The target is an acetyltransferase (GNAT) domain-containing protein from Neptunomonas.

Target sequence: MSSDVDYHIQPILPEQRPQLAQFYKRNQYKGKVKATDRSWIMTDINGQIVGAARLCQQAGFTLLRGVWIDKTLRGQGRGSQLLRYLNATGVLTNSYCFPYLHLESFYRRQGFVQVSLVPASLQPVLARYNRCDEQVLLMSLVS

Starting minibinder sequence: GLPISMEEAERIAREAVRLNPGNAQDAEEQFIGQLKRALGESADAEVDEETQREMEILFGRFLLRALRAHDEELARENQ

Co-folded model of the target and the binder:
Amino acid sequence: MSSDVDYHIQPILPEQRPQLAQFYKRNQYKGKVKATDRSWIMTDINGQIVGAARLCQQAGFTLLRGVWIDKTLRGQGRGSQLLRYLNATGVLTNSYCFPYLHLESFYRRQGFVQVSLVPASLQPVLARYNRCDEQVLLMSLVS
Amino acid sequence: GLPISMEEAERIAREAVRLNPGNAQDAEEQFIGQLKRALGESADAEVDEETQREMEILFGRFLLRALRAHDEELARENQ
């Protein structure tokens, strides 16, 4: 099992954006990263991007999205390492996410809590995800 | 309606959830990108608001099935 010290986490530099795009492409992620997104990358000892996360502006809110760990590294705690770094730097304060119900404890360990009074602009989004049954939460890390 | 079969839409939704198991918005973005490709556009093409809304509704329609399929897949892997 690899160690946390084998991985480095940093805000992305502009010159690294092509490598981030390649990382998402080889992991078959087809969404788009907007210029206004703030991105962080996790690199291995060879400098290869093996994880990423971003904060996106939507409807007046900051949303945590794109939390991705390379398929070959999943199950080794790298996702938690990435979120601990982000949490420790304070960037997750007042951010929101839409996790699946079974991931509630993972985000709660980082300080996120379920939002009971859902903002009006986010209500249609949550309703769409829960059309058939309640399987998605809205969570926030409040300061 | 979108010119895509419900079987194909469900397949794309299942793939989107499988590839984005952490968060519904990432899965939705993947689903919409793949739908755009199936319609002959690039995954990041701009589409009108009505088309975008239709894709979002279609994702919500298949999300529960896609999550159940993913849970069944994980159960088989743990046997």

All structures and binding effects described here are computed, not measured.

## Round 1

Changing the binder's Leu19 to Arg, Ala24 to Ser and Asp26 to Thr gives a far poorer predicted binder, so the starting design remains the parent. In the parent, Leu19 on helix 1 rests against target Gln28. On helix 2, Ala24 nestles among target Tyr100, Tyr129 and Val136, and Asp26 forms a salt bridge with target Arg65. The variant cannot be placed reliably on the target, and no single edit can be blamed.

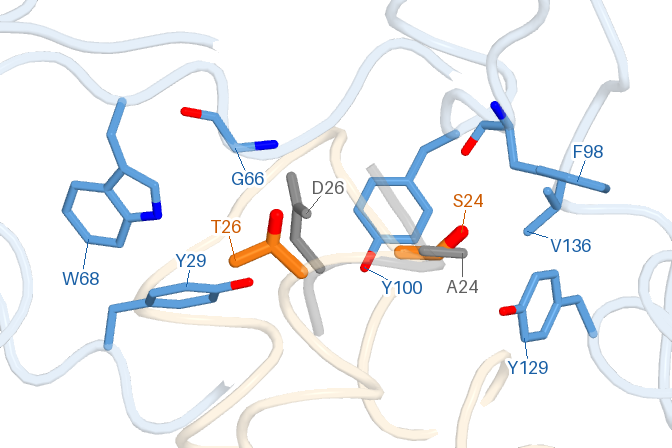
Ala24 to Ser and Asp26 to Thr overlaid on the parent's pose, with old side chains gray, new ones orange and target residues, including Gly66, Phe98 and Tyr129, blue. Dashes in these pictures mark polar contacts in a single prediction; the text goes by what most predictions agree on, which may be fewer bonds.

## Round 2

With Leu19 to Tyr, Pro21 to Glu and Glu56 to Lys, the design is far inferior by the score. Its position on the target is uncertain. The parent's Glu56, on helix 3, pairs with target Arg128, which lysine would be expected to repel. Losing proline may also loosen the binder loop that follows helix 1.

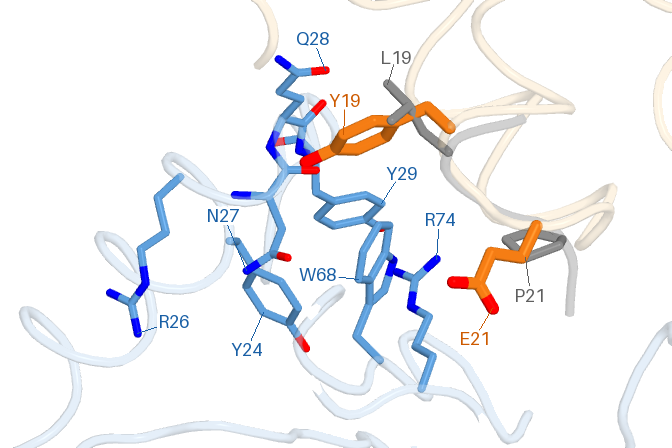
Pro21 to Glu and Leu19 to Tyr overlaid on the parent's pose, near target Gln28, Trp68 and Arg74.

## Round 3

Asp44 to Asn and Leu67 to Val leave the design about level by the score, and the parent stays. In a binder loop, Asn44 lies against target Lys32 as aspartate does. On helix 3, the shorter Val67 keeps target Tyr100 but no longer reaches Gln135, suggesting that this contact is dispensable.

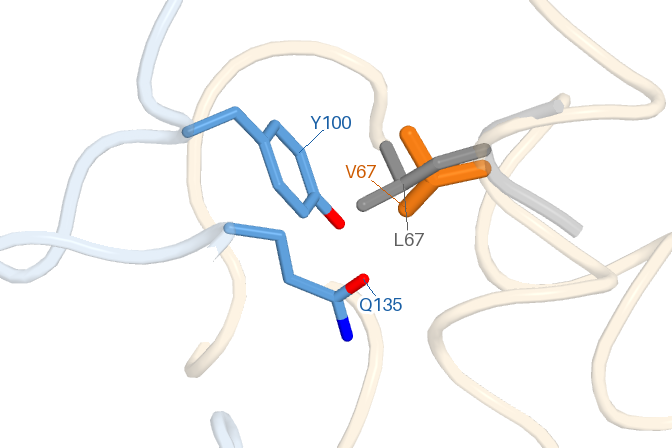
Leu67 to Val, with target Tyr100 and Gln135.

## Round 4

Ala24 to Phe, on its own, makes a much poorer predicted binder. Ala24 hydrogen-bonds backbone to backbone with target Phe98, which holds its methyl group close to target Tyr100, Tyr129 and Val136. A phenyl ring probably cannot fit without pushing the backbones apart, and the variant has no dependable binding pose.

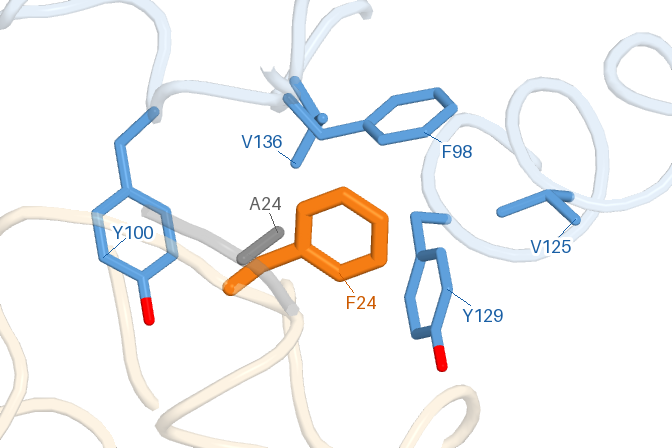
Ala24 to Phe, among target Phe98, Tyr100, Tyr129 and Val136.

## Round 5

With Asn20 to Ala, the modelled interface improves greatly, and this variant becomes the parent. Asn20, in the loop after helix 1, leans on target Tyr29, whereas Ala20 makes a backbone hydrogen bond with target Tyr100. A methyl group cannot hydrogen-bond, so the benefit is probably indirect, with the smaller residue letting the loop settle differently. Binder Gln25 meanwhile gives up its contact with target Tyr129.

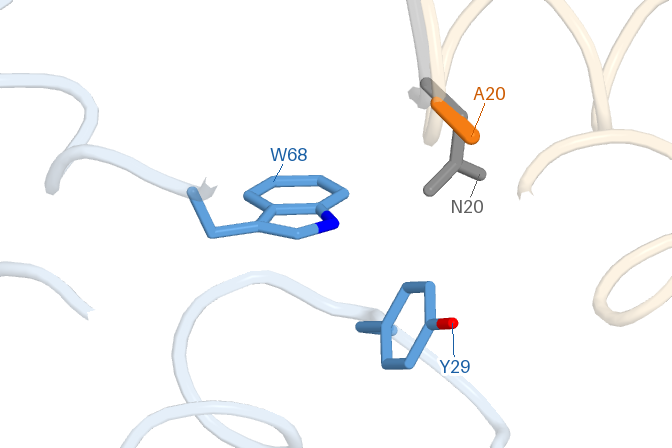
Asn20 to Ala, beside target Tyr29 and Trp68.

## Round 6

Val17 to Ile, Leu19 to Ile and Gly60 to Trp make the modelled interface deteriorate sharply. Both helix 1 positions keep their target neighbours. On helix 3, Trp60 presses against target Arg128 and Arg131, which glycine only skirts. Elsewhere, binder Ala20 loses its bond to target Tyr100 and binder Leu64 leaves target Cys132, so the added bulk may be shifting the binder.

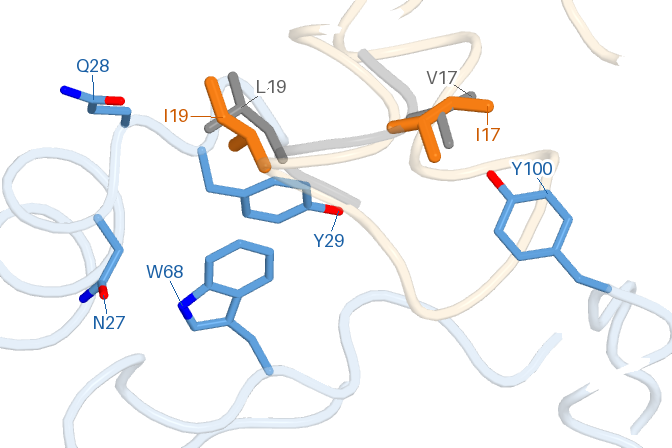
Leu19 to Ile and Val17 to Ile, with target Gln28, Trp68 and Tyr100.

## Round 7

The combination of Arg18 to Gly, Ala24 to Lys and Leu67 to Ala is far inferior by the score. No convincing complex emerges, even though removing Arg18 from helix 1 should ease repulsion from target Lys71. Crowding at binder position 24 would fit round 4, but glycine may also weaken the helix, and Ala67 offers target Tyr100 little surface.

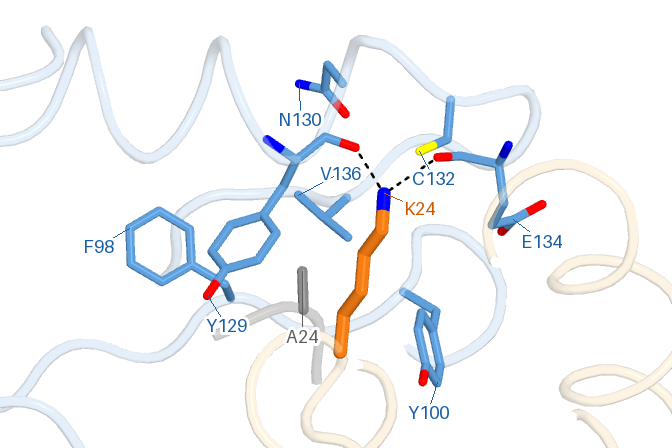
Ala24 to Lys, with target Phe98, Tyr100, Tyr129 and Val136.

## Round 8

The single edit Asp26 to Tyr yields a far poorer predicted binder. The parent's short carboxylate pairs with target Arg65 and hydrogen-bonds to the backbone of target Gly66. A large, neutral ring probably suits neither the space nor the polar partners, and the variant's placement is unresolved.

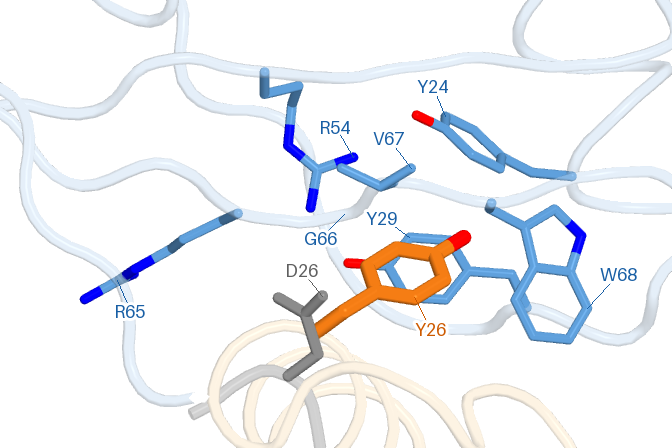
Asp26 to Tyr, near target Arg65, Gly66, Val67 and Trp68.

## Round 9

After Glu15 to Asn and Leu67 to Phe, the modelled interface deteriorates greatly. Position 15, on helix 1, loses only a glancing contact with target Gln28. Phe67 stays on target Tyr100 but trades Gln135 for His102. The rigid ring may fit badly here, though these contacts hardly explain so large a drop.

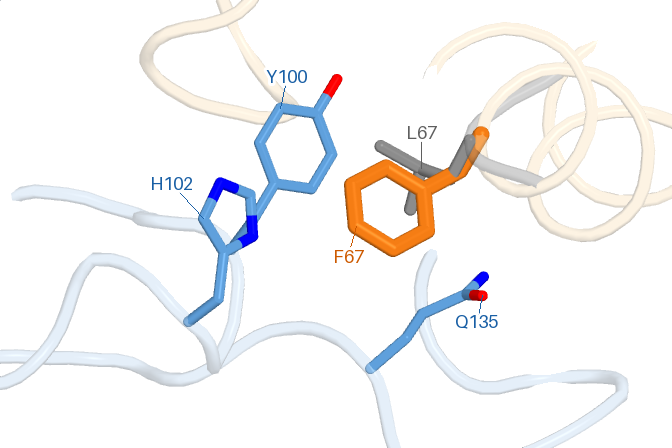
Leu67 to Phe, with target Tyr100, His102 and Gln135.

## Round 10

Leu67 to Met alone is inferior by the score. Methionine touches target Tyr100 and misses Gln135, but so does valine in round 3 without evident cost, so the lost contact is not a sufficient explanation. A branched side chain may suit this spot better than a long, flexible one.

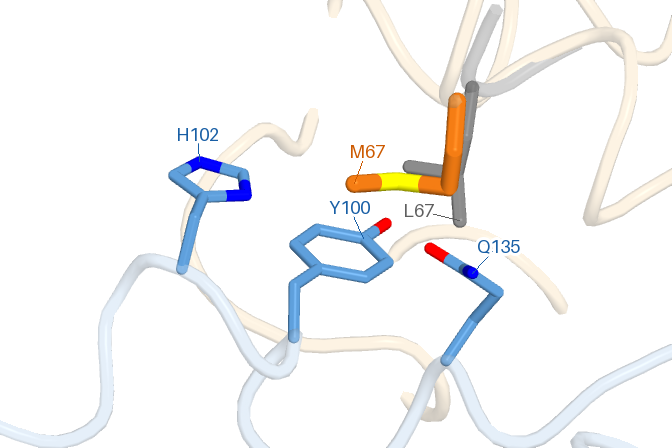
Leu67 to Met, beside target Tyr100, His102 and Gln135.

## Round 11

Asn23 to Asp, Glu29 to Asp and Arg76 to Gln produce a poorer predicted binder. Loop residue 23 keeps its backbone bond with target Tyr100 and adds contact with Phe98, while position 76 on helix 3 has no lasting partner either way. On helix 2, Glu29 forms salt bridges with target Arg54 and Arg65, but the shorter Asp29 reaches only Arg65. Binder Asp26 also loses target Arg65, and binder Gln25 its bond to target Gln58, suggesting a wider disturbance of this polar network.

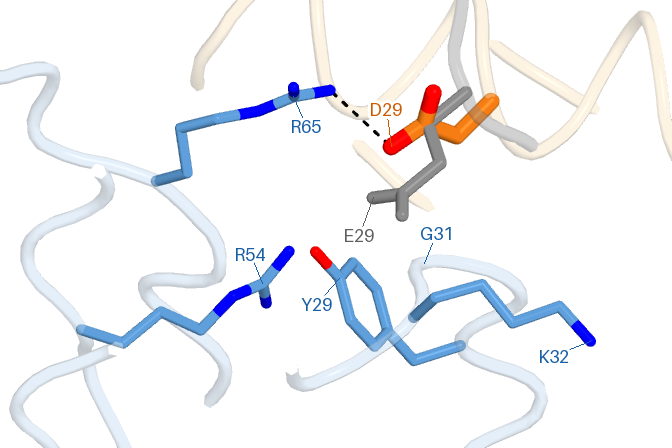
Glu29 to Asp, with target Gly31, Arg54 and Arg65.

## Round 12

Gln25 to Gly, Glu28 to Pro and Glu29 to Asp, all on helix 2, leave the design far inferior by the score. It has no trustworthy pose. In the parent, Gln25 lies against target Leu63, Arg65 and Phe98, while Glu28 pairs with target Arg128 and hydrogen-bonds to Tyr129. Glycine and proline remove those side chains, and both tend to destabilize helices.

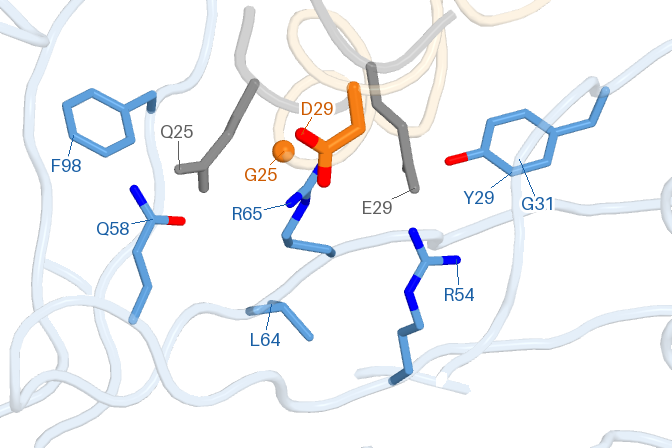
Gln25 to Gly and Glu29 to Asp overlaid on the parent's pose, near target Arg54, Gln58, Arg65 and Phe98.

## Round 13

With Gln25 to Asp, Glu29 to Asp and Gly60 to Glu, the modelled interface deteriorates severely. Asp25 gains a salt bridge to target Arg65, and Glu60 gains one to target Arg128. However, Asp25 lets go of target Gln58 and Leu63, and Asp29 again falls short of target Arg54. New charge pairs need not pay off, perhaps because clustered acids repel one another and are costly to strip of water.

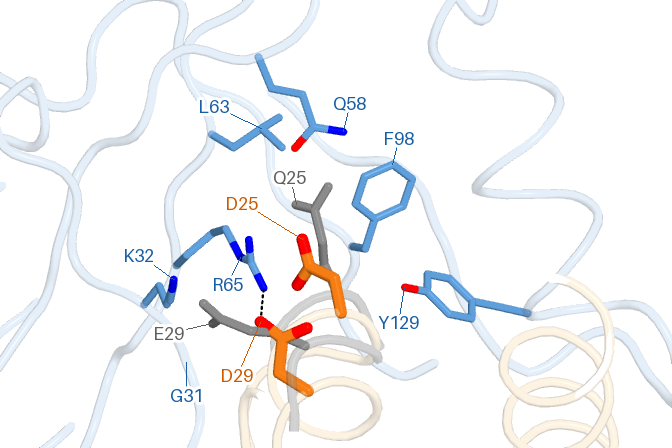
Gln25 to Asp and Glu29 to Asp, with target Gln58, Leu63, Arg65 and Phe98.

## Round 14

Arg37 to Glu, Leu67 to Ile and Asp71 to Leu give a better predicted binder, which becomes the parent. On helix 2, Glu37 replaces a like charge near target Lys30 with a salt bridge. On helix 3, Ile67 retains target Tyr100 and Gln135, and Leu71 settles against target His102, where aspartate has no stable contact. Charge matching and added nonpolar packing may both help, but their shares cannot be separated. Binder Asp26 also exchanges its salt bridge with target Arg65 for a hydrogen bond to the backbone of target Val67.

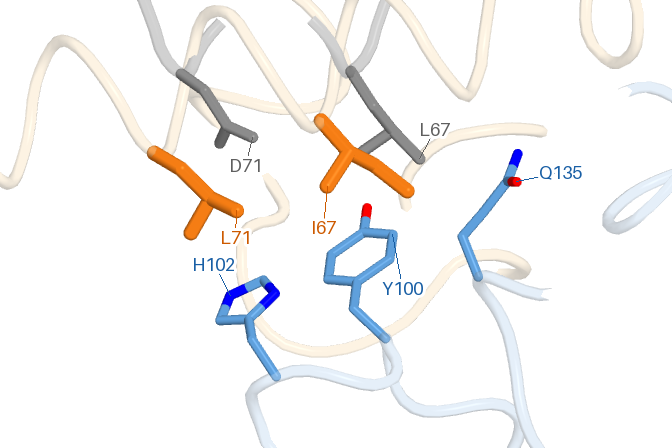
Leu67 to Ile and Asp71 to Leu, with target Tyr100, His102 and Gln135.

## Round 15

The edit Glu56 to Asp is inferior by the score. Aspartate forms salt bridges with target Arg128 and Arg131, yet loses glutamate's packing against Arg128. Contacts shift along helix 3, where binder Leu63 leaves target Tyr129 and binder Leu64 meets it. Since the charge is unchanged, side-chain length or aspartate's weaker preference for helices probably matters.

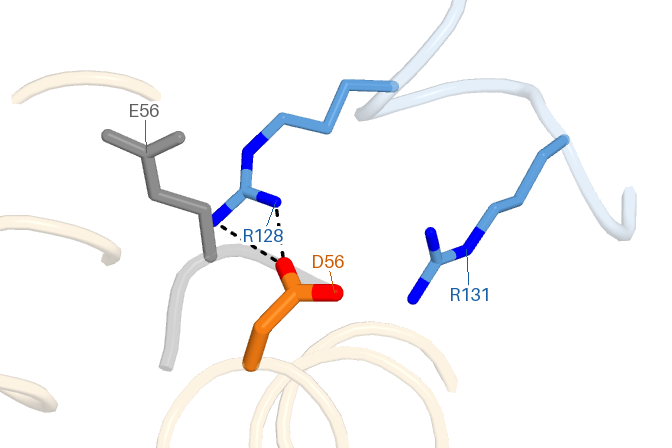
Glu56 to Asp, beside target Arg128 and Arg131.

## Round 16

Together, Asp26 to Leu, Glu56 to Ile and Leu71 to Tyr make a much poorer predicted binder. How it would sit on the target is unclear. Leucine cannot reproduce the hydrogen bonds from Asp26 to the target backbone at Gly66 and Val67, and isoleucine cannot pair with target Arg128. Either loss could contribute, as could a larger residue beside target His102.

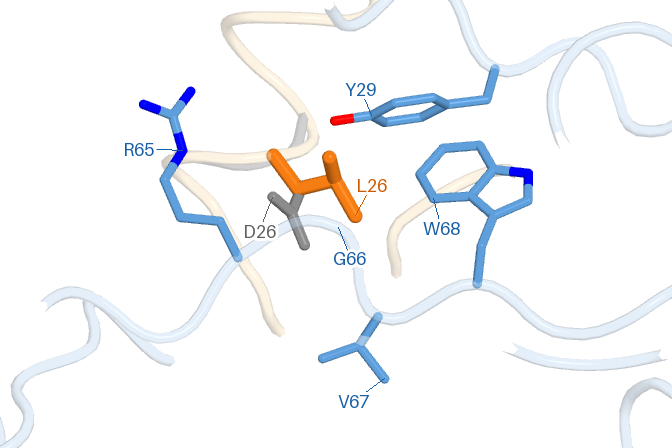
Asp26 to Leu overlaid on the parent's pose, near target Arg65, Gly66 and Val67.

## Round 17

With Gly22 to Tyr and Leu64 to Ala, the design is superior by the score and becomes the parent. Loop residue 22 keeps its backbone hydrogen bond with target Tyr107, and its new ring rests on target Val67 and Gly79. On helix 3, Ala64 only grazes target Cys132, Asp133 and Gln135, against which leucine packs. Filling space with tyrosine is a plausible source of the gain, though neither edit is tested alone.

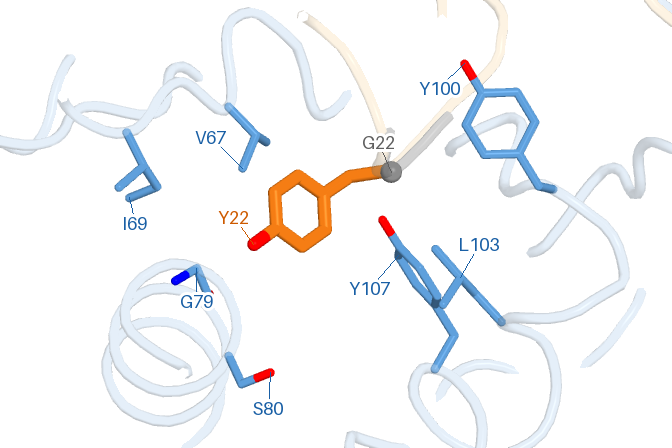
Gly22 to Tyr, with target Val67, Gly79 and Tyr107.

## Round 18

Glu15 to Leu, Gly60 to Tyr and Ile67 to His cause the modelled interface to deteriorate greatly, and the parent is retained. Leu15 finds no steady partner, Tyr60 engages target Arg128 and Tyr129, and His67 swaps target Gln135 for a hydrogen bond to His102. Meanwhile, binder Ala20 loses its bond to target Tyr100, and binder Tyr22 slips off target Gly79. As in round 6, bulk at position 60 may be displacing the loop from a distance.

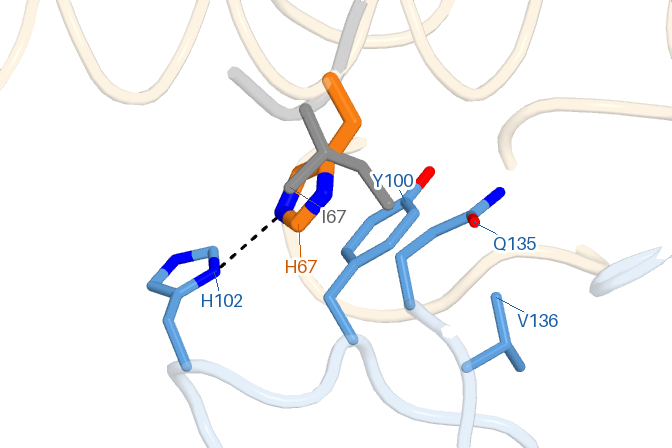
Ile67 to His, with target Tyr100, His102 and Gln135.

## What the target wants from a binder

The best design overall comes from round 17 and carries Asn20 to Ala, Gly22 to Tyr, Arg37 to Glu, Leu64 to Ala, Leu67 to Ile and Asp71 to Leu. It is a far better predicted binder than the start, with a confidently modelled interface.

Final sequence: GLPISMEEAERIAREAVRLAPYNAQDAEEQFIGQLKEALGESADAEVDEETQREMEILFGRFLARAIRAHLEELARENQ

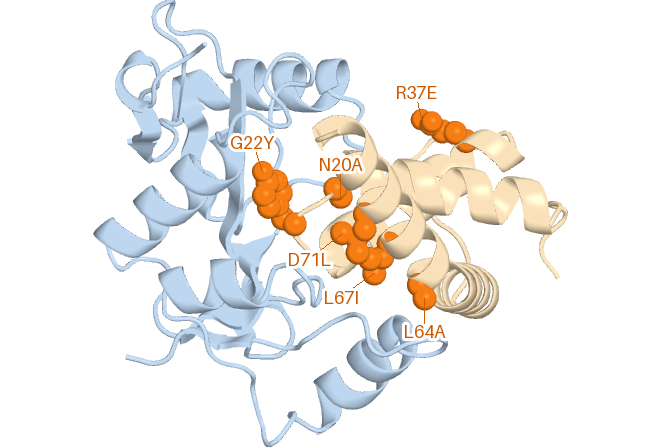
The whole final complex, with the target pale blue, the binder pale orange and side chains that differ from the start as orange spheres.

The predictions favor a close fit through the binder's first loop and the start of helix 2. That means alanine at 20, a small residue at 24 where the backbone meets target Phe98, and aspartate at 26 facing the target backbone at Gly66 and Val67. On evidence from combined edits, they also favor tyrosine at 22, glutamine at 25, glutamate at 28 and 29 for the target's arginines, and an acid at 37 opposite target Lys30.

Along helix 3, they favor glutamate at 56 against target Arg128 and a branched aliphatic residue at 67 against target Tyr100, probably with leucine at 71 beside target His102. Binder Phe59 and Leu63 cover target Tyr129, although neither is varied.

The predictions argue against aromatic bulk at binder positions 24 and 26, aspartate at 56 and methionine at 67. Aspartate at 29, larger residues at 60 and rings at 67 also look unfavorable, but appear only alongside other edits. An added salt bridge or packing contact seems worthwhile only when the rest of the modelled interface stays well seated.